# Side-chain replacements in a minibinder for ferredoxin–NADP reductase

The starting design is a 110-residue minibinder that lays its second strand alongside a strand of its target, ferredoxin–NADP reductase from Oenococcus oeni. All structures and changes in binding described here are computed from predicted interfaces rather than measured.

Target sequence: MDNEIFDIAIIGAGPAGLFAQFYAGLRELKTALIEATPRIGGQITALYPEKTILDVAGFLGISGRDLVNELKLQTDLVDSKTFLNSEVTNLKKIASHFEIEINHHASFLAKSVIIASGNGSFSPRKIDVPGSSEAEQSGMLTYLLPGLSEVADKDFAVVGGGNTAVDYAVELIDHDCHVSLIHRRDNFRAMESSVTKLKNSRRTNFLTPMKITGLSPKKEKLEIELQSVPDGAVKRVSVDRLIGGFGFTASSRTINQWEEFPEQFNQGFLTNEAQMTSIAGIFAIGDASIYPGKSDLIATAFGEAPTAINQAVNYFDPDRGGPQHSTSLNKKEVFKHDRIKSRYNS

Starting design: SPEELIEEIIRRAEELGVKVVIIVVIRKNGQKKERYYFVQSPDQLRLILELLLELLEYENPEEVLIVVSADDPELAREILERLREILRELGFRNVRIEVRGNEITLRAER

Folding the sequences together gives this model.
Amino acid sequence: MDNEIFDIAIIGAGPAGLFAQFYAGLRELKTALIEATPRIGGQITALYPEKTILDVAGFLGISGRDLVNELKLQTDLVDSKTFLNSEVTNLKKIASHFEIEINHHASFLAKSVIIASGNGSFSPRKIDVPGSSEAEQSGMLTYLLPGLSEVADKDFAVVGGGNTAVDYAVELIDHDCHVSLIHRRDNFRAMESSVTKLKNSRRTNFLTPMKITGLSPKKEKLEIELQSVPDGAVKRVSVDRLIGGFGFTASSRTINQWEEFPEQFNQGFLTNEAQMTSIAGIFAIGDASIYPGKSDLIATAFGEAPTAINQAVNYFDPDRGGPQHSTSLNKKEVFKHDRIKSRYNS
Amino acid sequence: SPEELIEEIIRRAEELGVKVVIIVVIRKNGQKKERYYFVQSPDQLRLILELLLELLEYENPEEVLIVVSADDPELAREILERLREILRELGFRNVRIEVRGNEITLRAER
Repeated sequence: MDNEIFDIAIIGAGPAGLFAQFYAGLRELKTALIEATPRIGGQITALYPEKTILDVAGFLGISGRDLVNELKLQTDLVDSKTFLNSEVTNLKKIASHFEIEINHHASFLAKSVIIASGNGSFSPRKIDVPGSSEAEQSGMLTYLLPGLSEVADKDFAVVGGGNTAVDYAVELIDHDCHVSLIHRRDNFRAMESSVTKLKNSRRTNFLTPMKITGLSPKKEKLEIELQSVPDGAVKRVSVDRLIGGFGFTASSRTINQWEEFPEQFNQGFLTNEAQMTSIAGIFAIGDASIYPGKSDLIATAFGEAPTAINQAVNYFDPDRGGPQHSTSLNKKEVFKHDRIKSRYNS
Repeated sequence: SPEELIEEIIRRAEELGVKVVIIVVIRKNGQKKERYYFVQSPDQLRLILELLLELLEYENPEEVLIVVSADDPELAREILERLREILRELGFRNVRIEVRGNEITLRAER
């Protein structure tokens, strides 16, 4: 760990960072992908996993979760190193390299850095009632949808009144779950068509206007204590899981405390056409970057990633030569991948 | 059960203190995927072990190598012994633990 020198450190494992990791692997570069949270996927996984994205080239609509899954599958074609639950707490220049400090403790060296952390990390707004810590520790209280392959016929509760809660409830009923939707008001601040779909489903039980006053995890079920907002009447329900849909807040980051901190505008790092920041050898892509004419789209980030990777190589190893076409990948295992085999055998 | 084995690890971690690095190397389709998890609390350890289970089930790798480095070598051994049982329950074969100095390595194949 401490003696390892990477060609490129990529900070942030959202779609931009994942694609940069993959593309760097096609160039046979030694990279470190560094993500502050325990999970990859970035903002899409944290905030909008089920939302359909219409403007990613090559897909006729794709959910955020499915897009991240496709990006994960691309990494099957290359070697990869990913550092998770790893916050970059300092970045400093040492001779011709950058030292990247992780969690105020560990460090390693890279010849160049690509910032792909978006505009920050997001944390869910959490419920704070008696029993909520125990419910979360047991896995019965969460703030994101679970994997949906094994949830049919389970009883869920979802709490919240905005698009987050309503989108969770819609996805669950579409996977044959029963959903109790809990909100302190009778009306929801969410897309009208989604609310209408829930109202028309026999799988939805509206528990409004009510608030959660306590949680008691039992051996197999979570008991939820509810209180009617108008009159204070107490009600109890039992579910397999409770999902909090209160939305998310931006988490504070220590990035502005880095010794090598590039110039920013409007919370993005200013870059030139090479995706290079105000500090030579440090690049930014995706929502972390800003420049005249920038569009904050996933499609734009996917174009920025190869540019940043190739310009990083030009920065630290100008004699390496230009990028190879992807069809020059000389790895026989590419054609053994399940998705690639399926296309050729059907 | 994998959940019970994880709880055994967590109970031990609360007694021993947690500064742990878990390195997971999986091989799939001829490529090596390495994941490094930095763990500084029992709550983080629980989450990371659960995510490791998800990774192993989702990726369905041909080979897996798990290295645990902890300030307390007893905790590293507890983690790997429980993970060995978990890997067997997930259908891996040739699950073996190797010790080299202060590193404990778990290797498994399908």

Binder residues K32, E34 and Y36 pair through backbone hydrogen bonds with target S80, T82 and L84. At one end of this pairing, binder Q31 rests against target D76, L77 and V78; at the other, binder F38 meets target M1, F83 and A106. The binder's second helix lies alongside, reaching target P38, R39 and N85. Every replacement below is in the binder.

## 1. S69→H

Binder S69, in the third strand, has no lasting contact with the target. What does histidine do here?

Result: The ranking is essentially unchanged, and the starting design stays. H69 makes no lasting contact either, which probably explains the indifference, although a few contacts shift elsewhere.

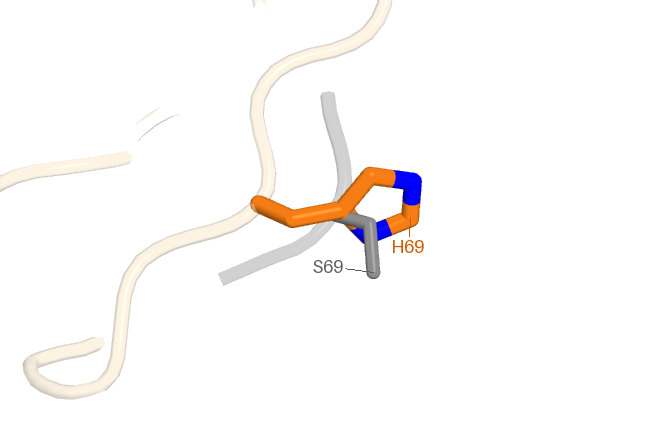
S69→H, with the old side chain gray and the new one orange; target residues, blue in the close-ups, are too distant to be drawn here. In every panel, a dashed line is a polar contact in that particular model; only those that persist from model to model count as bonds in the text.

## 2. R35→H

Binder R35 lies in the pairing strand but only grazes target T82 and L84. How does a compact ring compare with this long, charged side chain?

Result: Predicted affinity increases, making this the best design so far. H35 grazes the same residues, while binder K28 gains a salt bridge to target D76. That bridge may contribute, but the local contacts do not explain the gain.

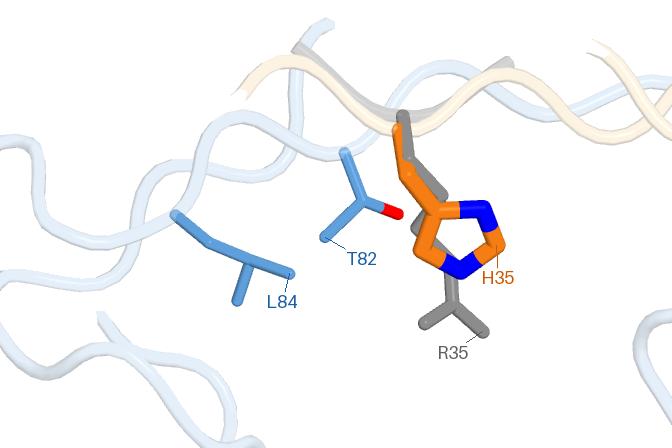
R35→H beside target T82 and L84.

## 3. Y36→L/D43→Q

Binder Y36 leans on target M1 and F83, and its backbone pairs with T82 and L84. Binder D43, in the second helix, has no persistent target contact. What follows when both change?

Result: The variant ranks far lower and is set aside. The binder can no longer be placed reliably, so no new contacts can be trusted. Losing the ring could weaken the strand's packing, or losing the aspartate could disturb the helix; the effects cannot be separated.

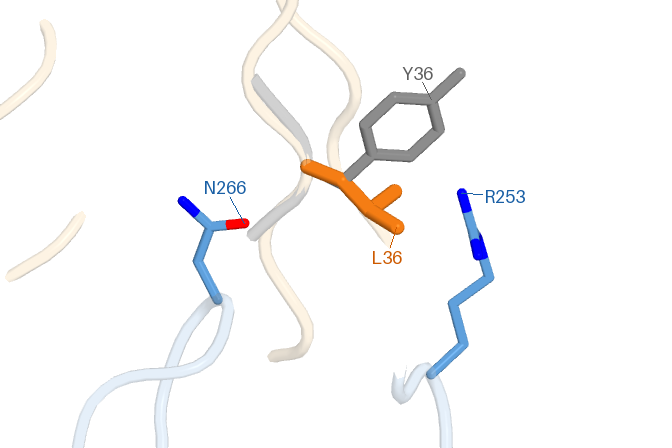
Y36→L, with the old binder overlaid on the new pose and target R253 and N266 drawn.

## 4. K32→H/D43→Y

The backbone of binder K32 hydrogen-bonds to target D79 and S80, whereas binder D43 has no regular partner on the target. How do histidine and tyrosine fare in their places?

Result: Predicted binding is far weaker, and neither replacement is kept. Again the binder's position is uncertain. Both variants that replace D43 behave this way, hinting at a structural role for it, but each also alters a pairing residue.

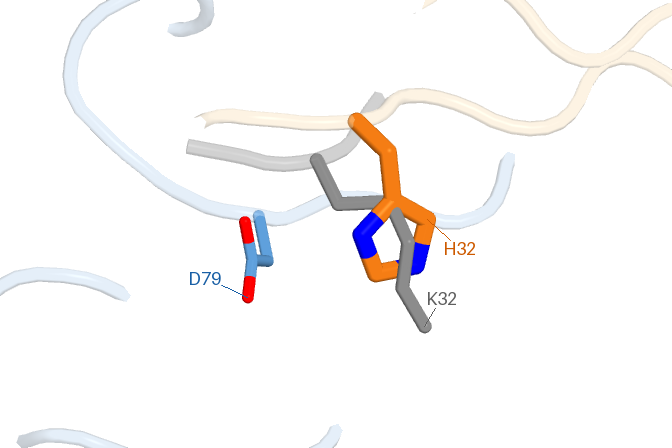
K32→H near target D79.

## 5. Q31→Y/Y37→M

In the pairing strand, binder Q31 touches target D76, L77 and V78 and hydrogen-bonds to the D79 backbone, while binder Y37 lies against target L84. What is the effect of replacing both?

Result: This variant outperforms the best design so far in silico, and both replacements carry forward. Y31 contacts target L77, V78 and E333 and hydrogen-bonds to the L77 backbone; M37 stays against L84. A more hydrophobic residue may suit L77 and V78, though neither replacement can be credited alone.

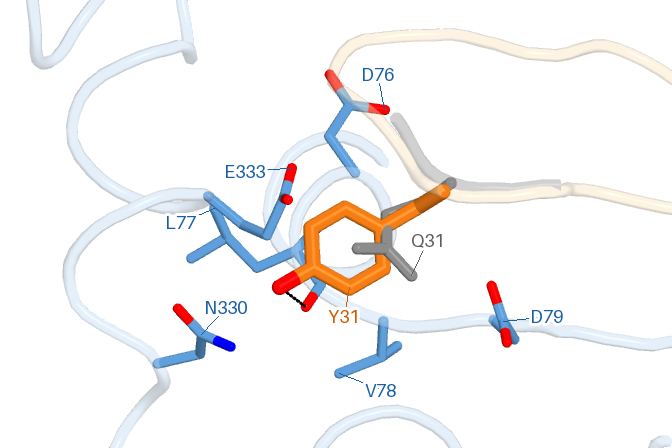
Q31→Y among target D76, L77, V78, D79, N330 and E333.

## 6. Y58→M

Binder Y58, in the second helix, rests on target K72 and hydrogen-bonds to the backbone of target N69. What happens with a flexible methionine?

Result: Predicted affinity holds about level, so Y58 stays. M58 retains the K72 contact without the hydrogen bond. Binder E59 gains a salt bridge to K72, and binder M37 loses touch with target L84. These changes may offset one another, or each may matter little.

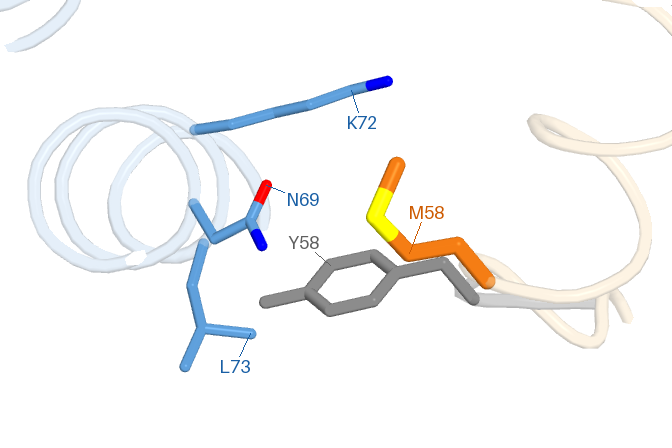
Y58→M with target N69, K72 and L73.

## 7. F38→N

Binder F38 sits at the end of the pairing, where its backbone hydrogen-bonds to target N85. How does a small polar side chain compare?

Result: The variant comes out behind in the prediction, and F38 is retained. N38 keeps the backbone bond and adds a hydrogen bond to target S86. That probably fails to make up for phenylalanine, which favors strands more than asparagine does and reaches nonpolar target residues such as M1 in some of the models.

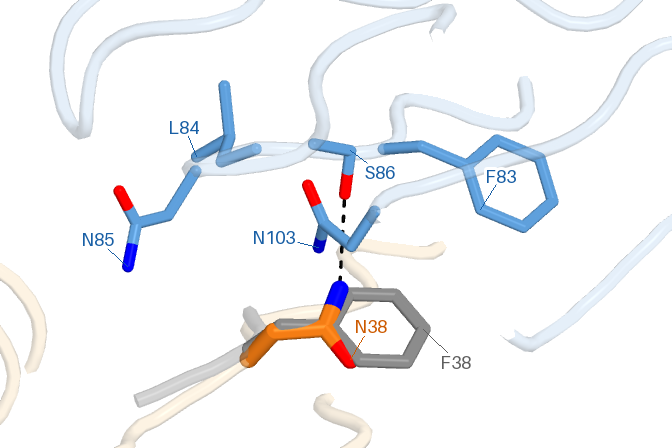
F38→N alongside target F83, L84, N85, S86 and N103.

## 8. Y58→I

Binder Y58 still bridges target K72 and the N69 backbone. What does a shorter, branched isoleucine change?

Result: The two designs rank about equally, and tyrosine remains. I58 only brushes K72. As with methionine, the hydrogen bond disappears at no evident cost, suggesting that it contributes little.

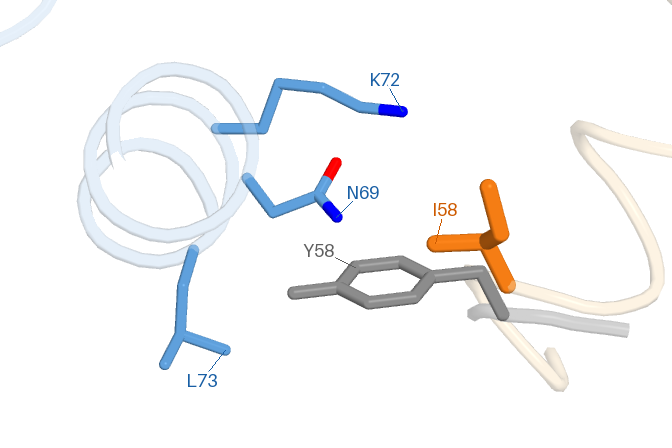
Y58→I facing target N69, K72 and L73.

## 9. Y58→W

Tryptophan has a larger ring system than binder Y58, which touches target K72, but no hydroxyl to offer the N69 backbone. Where does this variant rank?

Result: It ranks slightly higher and becomes the best design so far. W58 spreads across N69, K72 and L73 of the target helix. Since methionine and isoleucine merely match tyrosine, the small gain plausibly comes from this broader coverage.

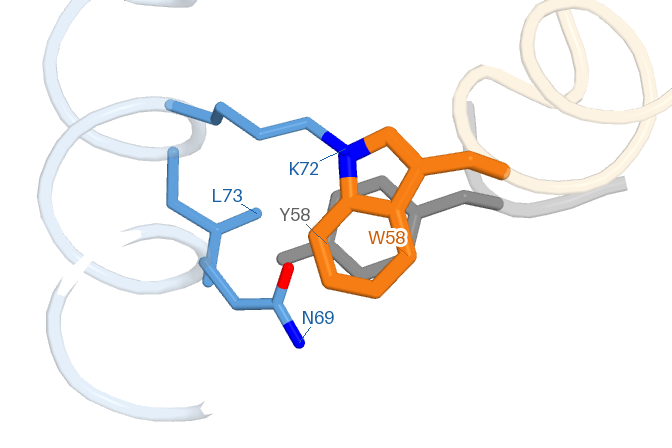
Y58→W against target N69, K72 and L73.

## 10. K28→T/Y31→R

Binder K28, in the first strand, forms a salt bridge with target D76, and binder Y31 touches target L77, V78 and E333. What if the positive charge moves from position 28 to 31?

Result: Predicted affinity decreases, and the pair is dropped. T28 touches target H337. R31 lies along target D76, L77 and V78, hydrogen-bonds to the L77 backbone and forms a salt bridge with D79, while binder W58 loses target L73. The lost contacts may outweigh the new ones, but the responsible replacement is unclear.

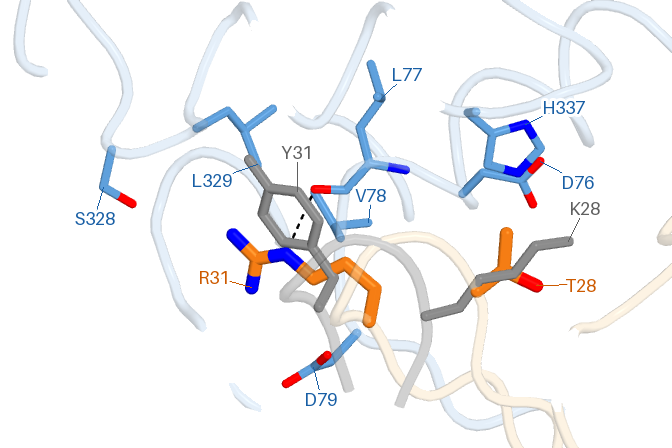
K28→T/Y31→R with target D76, L77, V78, D79, S328, L329 and H337.

## 11. Y31→I

The ring of binder Y31 meets target L77, V78 and E333. How does an aliphatic side chain do here?

Result: Predicted binding is slightly stronger, and I31 is adopted. It nestles against target D76, L77 and V78, while binder K28 loses its D76 salt bridge, which therefore seems dispensable. Isoleucine's preference for strands and its fit to the nonpolar L77 and V78 could explain the small advantage.

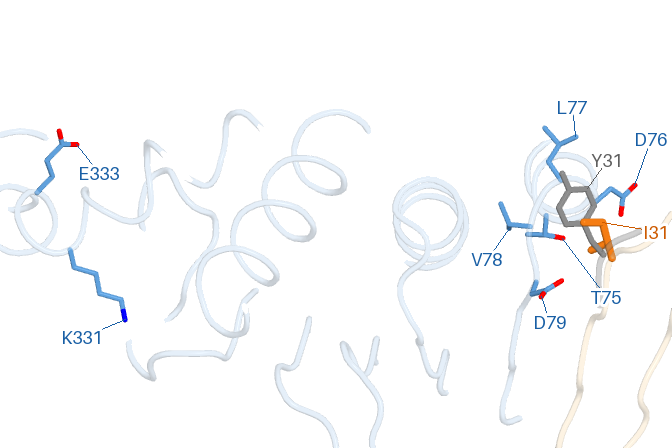
Y31→I amid target T75 through D79, K331 and E333.

## 12. Y36→Q

Binder Y36 pairs with the backbone of target T82 and L84 and sets its ring against F83. What does glutamine do in its place?

Result: The variant underperforms in silico, so Y36 stays. Q36 keeps the same partners, and contacts shift elsewhere, including the loss of target M1 by binder F38. The contacts offer no clear explanation, though a flexible polar amide may be a poorer neighbor for F83.

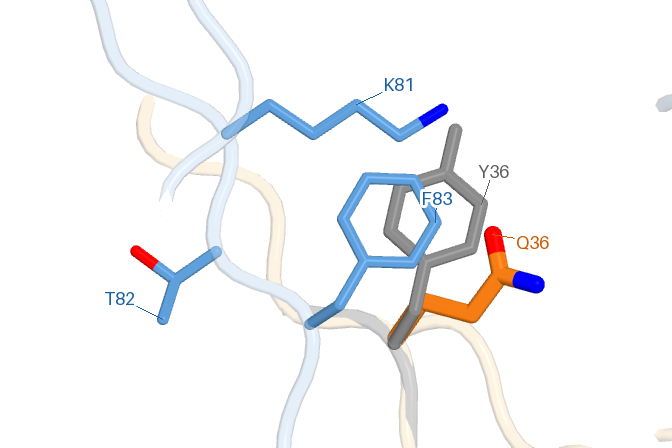
Y36→Q, with the old binder superimposed on the new pose, near target K81, T82 and F83.

## 13. H35→F

Binder H35 makes only glancing contact with target T82 and L84. What comes of exchanging its polar ring for a nonpolar one?

Result: Phenylalanine comes out ahead in the prediction and joins the best design so far. F35 settles against T82, which arginine and histidine only skim. Closer packing, perhaps against the threonine methyl group, is a likely reason.

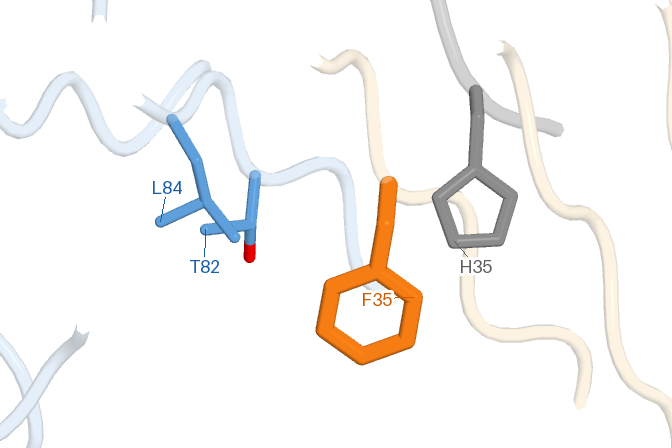
H35→F next to target T82 and L84.

## 14. I31→R/Y36→T

Binder I31 touches target D76, L77 and V78, and binder Y36 contacts target M1 and F83 besides pairing with the target strand. How do arginine and threonine fare together?

Result: Predicted binding is about the same, and neither is kept. R31 adds salt bridges to target D79 and E333 and a hydrogen bond to the L77 backbone, and binder K28 regains target D76. T36 keeps the pairing and F83 but loses M1. Gains may balance losses, or strand-favoring threonine may simply be tolerated.

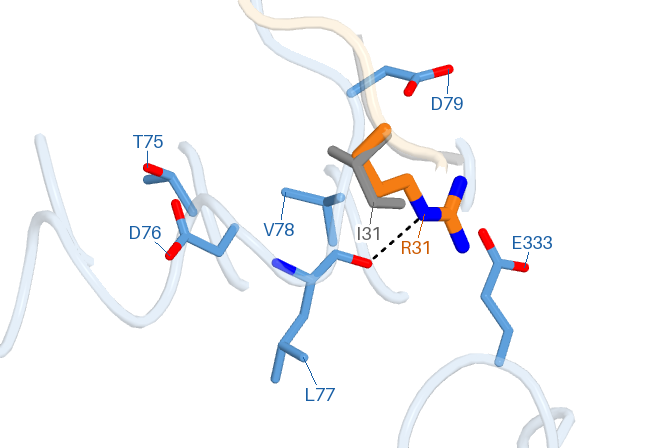
I31→R surrounded by target T75 through D79 and E333.

## 15. M37→Y/E59→Y

Binder M37 lies against target L84, and binder E59, in the second helix, sits near the similarly negative target D76. What does tyrosine at both positions do?

Result: The ranking hardly moves, leaving the best design so far in place. Y37 keeps the L84 contact and Y59 rests on D76, but binder K33 loses its salt bridge to D76 while gaining hydrogen bonds nearby. That loss may cancel any relief from charge repulsion.

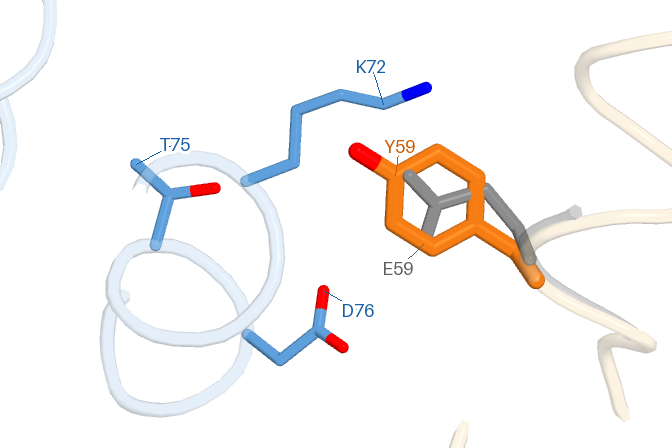
E59→Y close to target K72, T75 and D76.

## 16. N29→D

Binder N29, in a loop, lightly brushes target E333 and H337. What is the effect of a negative charge here?

Result: Predicted affinity is much the same, and N29 stays. D29 lies near the like charge of target D338, but a loop at the interface's edge can probably accommodate this.

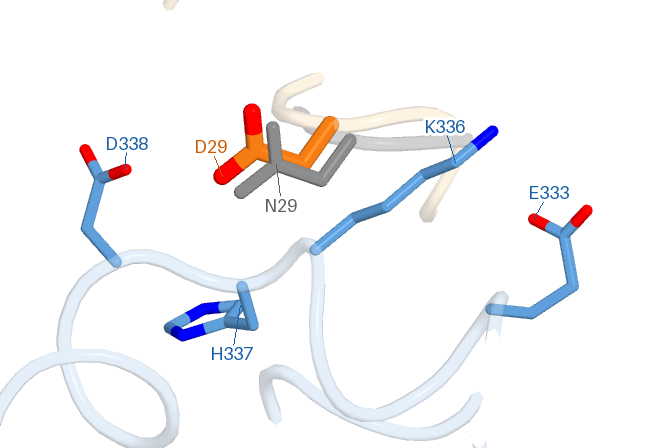
N29→D with target E333, K336, H337 and D338.

## The final design

Variant 13 is the best overall. It carries Q31→I/R35→F/Y37→M/Y58→W relative to the starting design, ranks far higher than that design, and has a confidently predicted interface.

Final sequence: SPEELIEEIIRRAEELGVKVVIIVVIRKNGIKKEFYMFVQSPDQLRLILELLLELLEWENPEEVLIVVSADDPELAREILERLREILRELGFRNVRIEVRGNEITLRAER

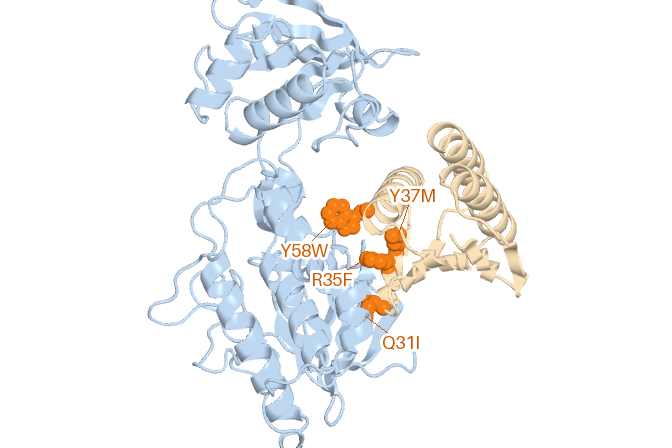
The final complex, with the target pale blue, the binder pale orange and the side chains that differ from the start as orange spheres.

## What this target wants from a binder

The predictions favor a binder strand whose backbone, at positions 32, 34, 36 and 38, pairs with target S80 through L84. Along it they prefer mostly hydrophobic side chains: isoleucine at 31 against target L77 and V78, phenylalanine at 35 over T82, tyrosine at 36 beside F83, and phenylalanine at 38. Either methionine or tyrosine at 37 reaches target L84.

On the binder's second helix, tryptophan at 58 has a slight predicted edge at an otherwise tolerant position. Binder L47 and L51 cover target P38, and binder K33 and E54 form salt bridges with target D76 and R39 respectively, though no variant replaces these residues.

The predictions disfavor glutamine at binder position 36 and asparagine at 38, even with their backbone hydrogen bonds intact. Replacing binder D43 calls for caution, although the evidence comes only from paired replacements. Arginine at 31 adds salt bridges, yet neither paired variant containing it ranks higher, so extra polar contacts alone are a poor guide to predicted affinity.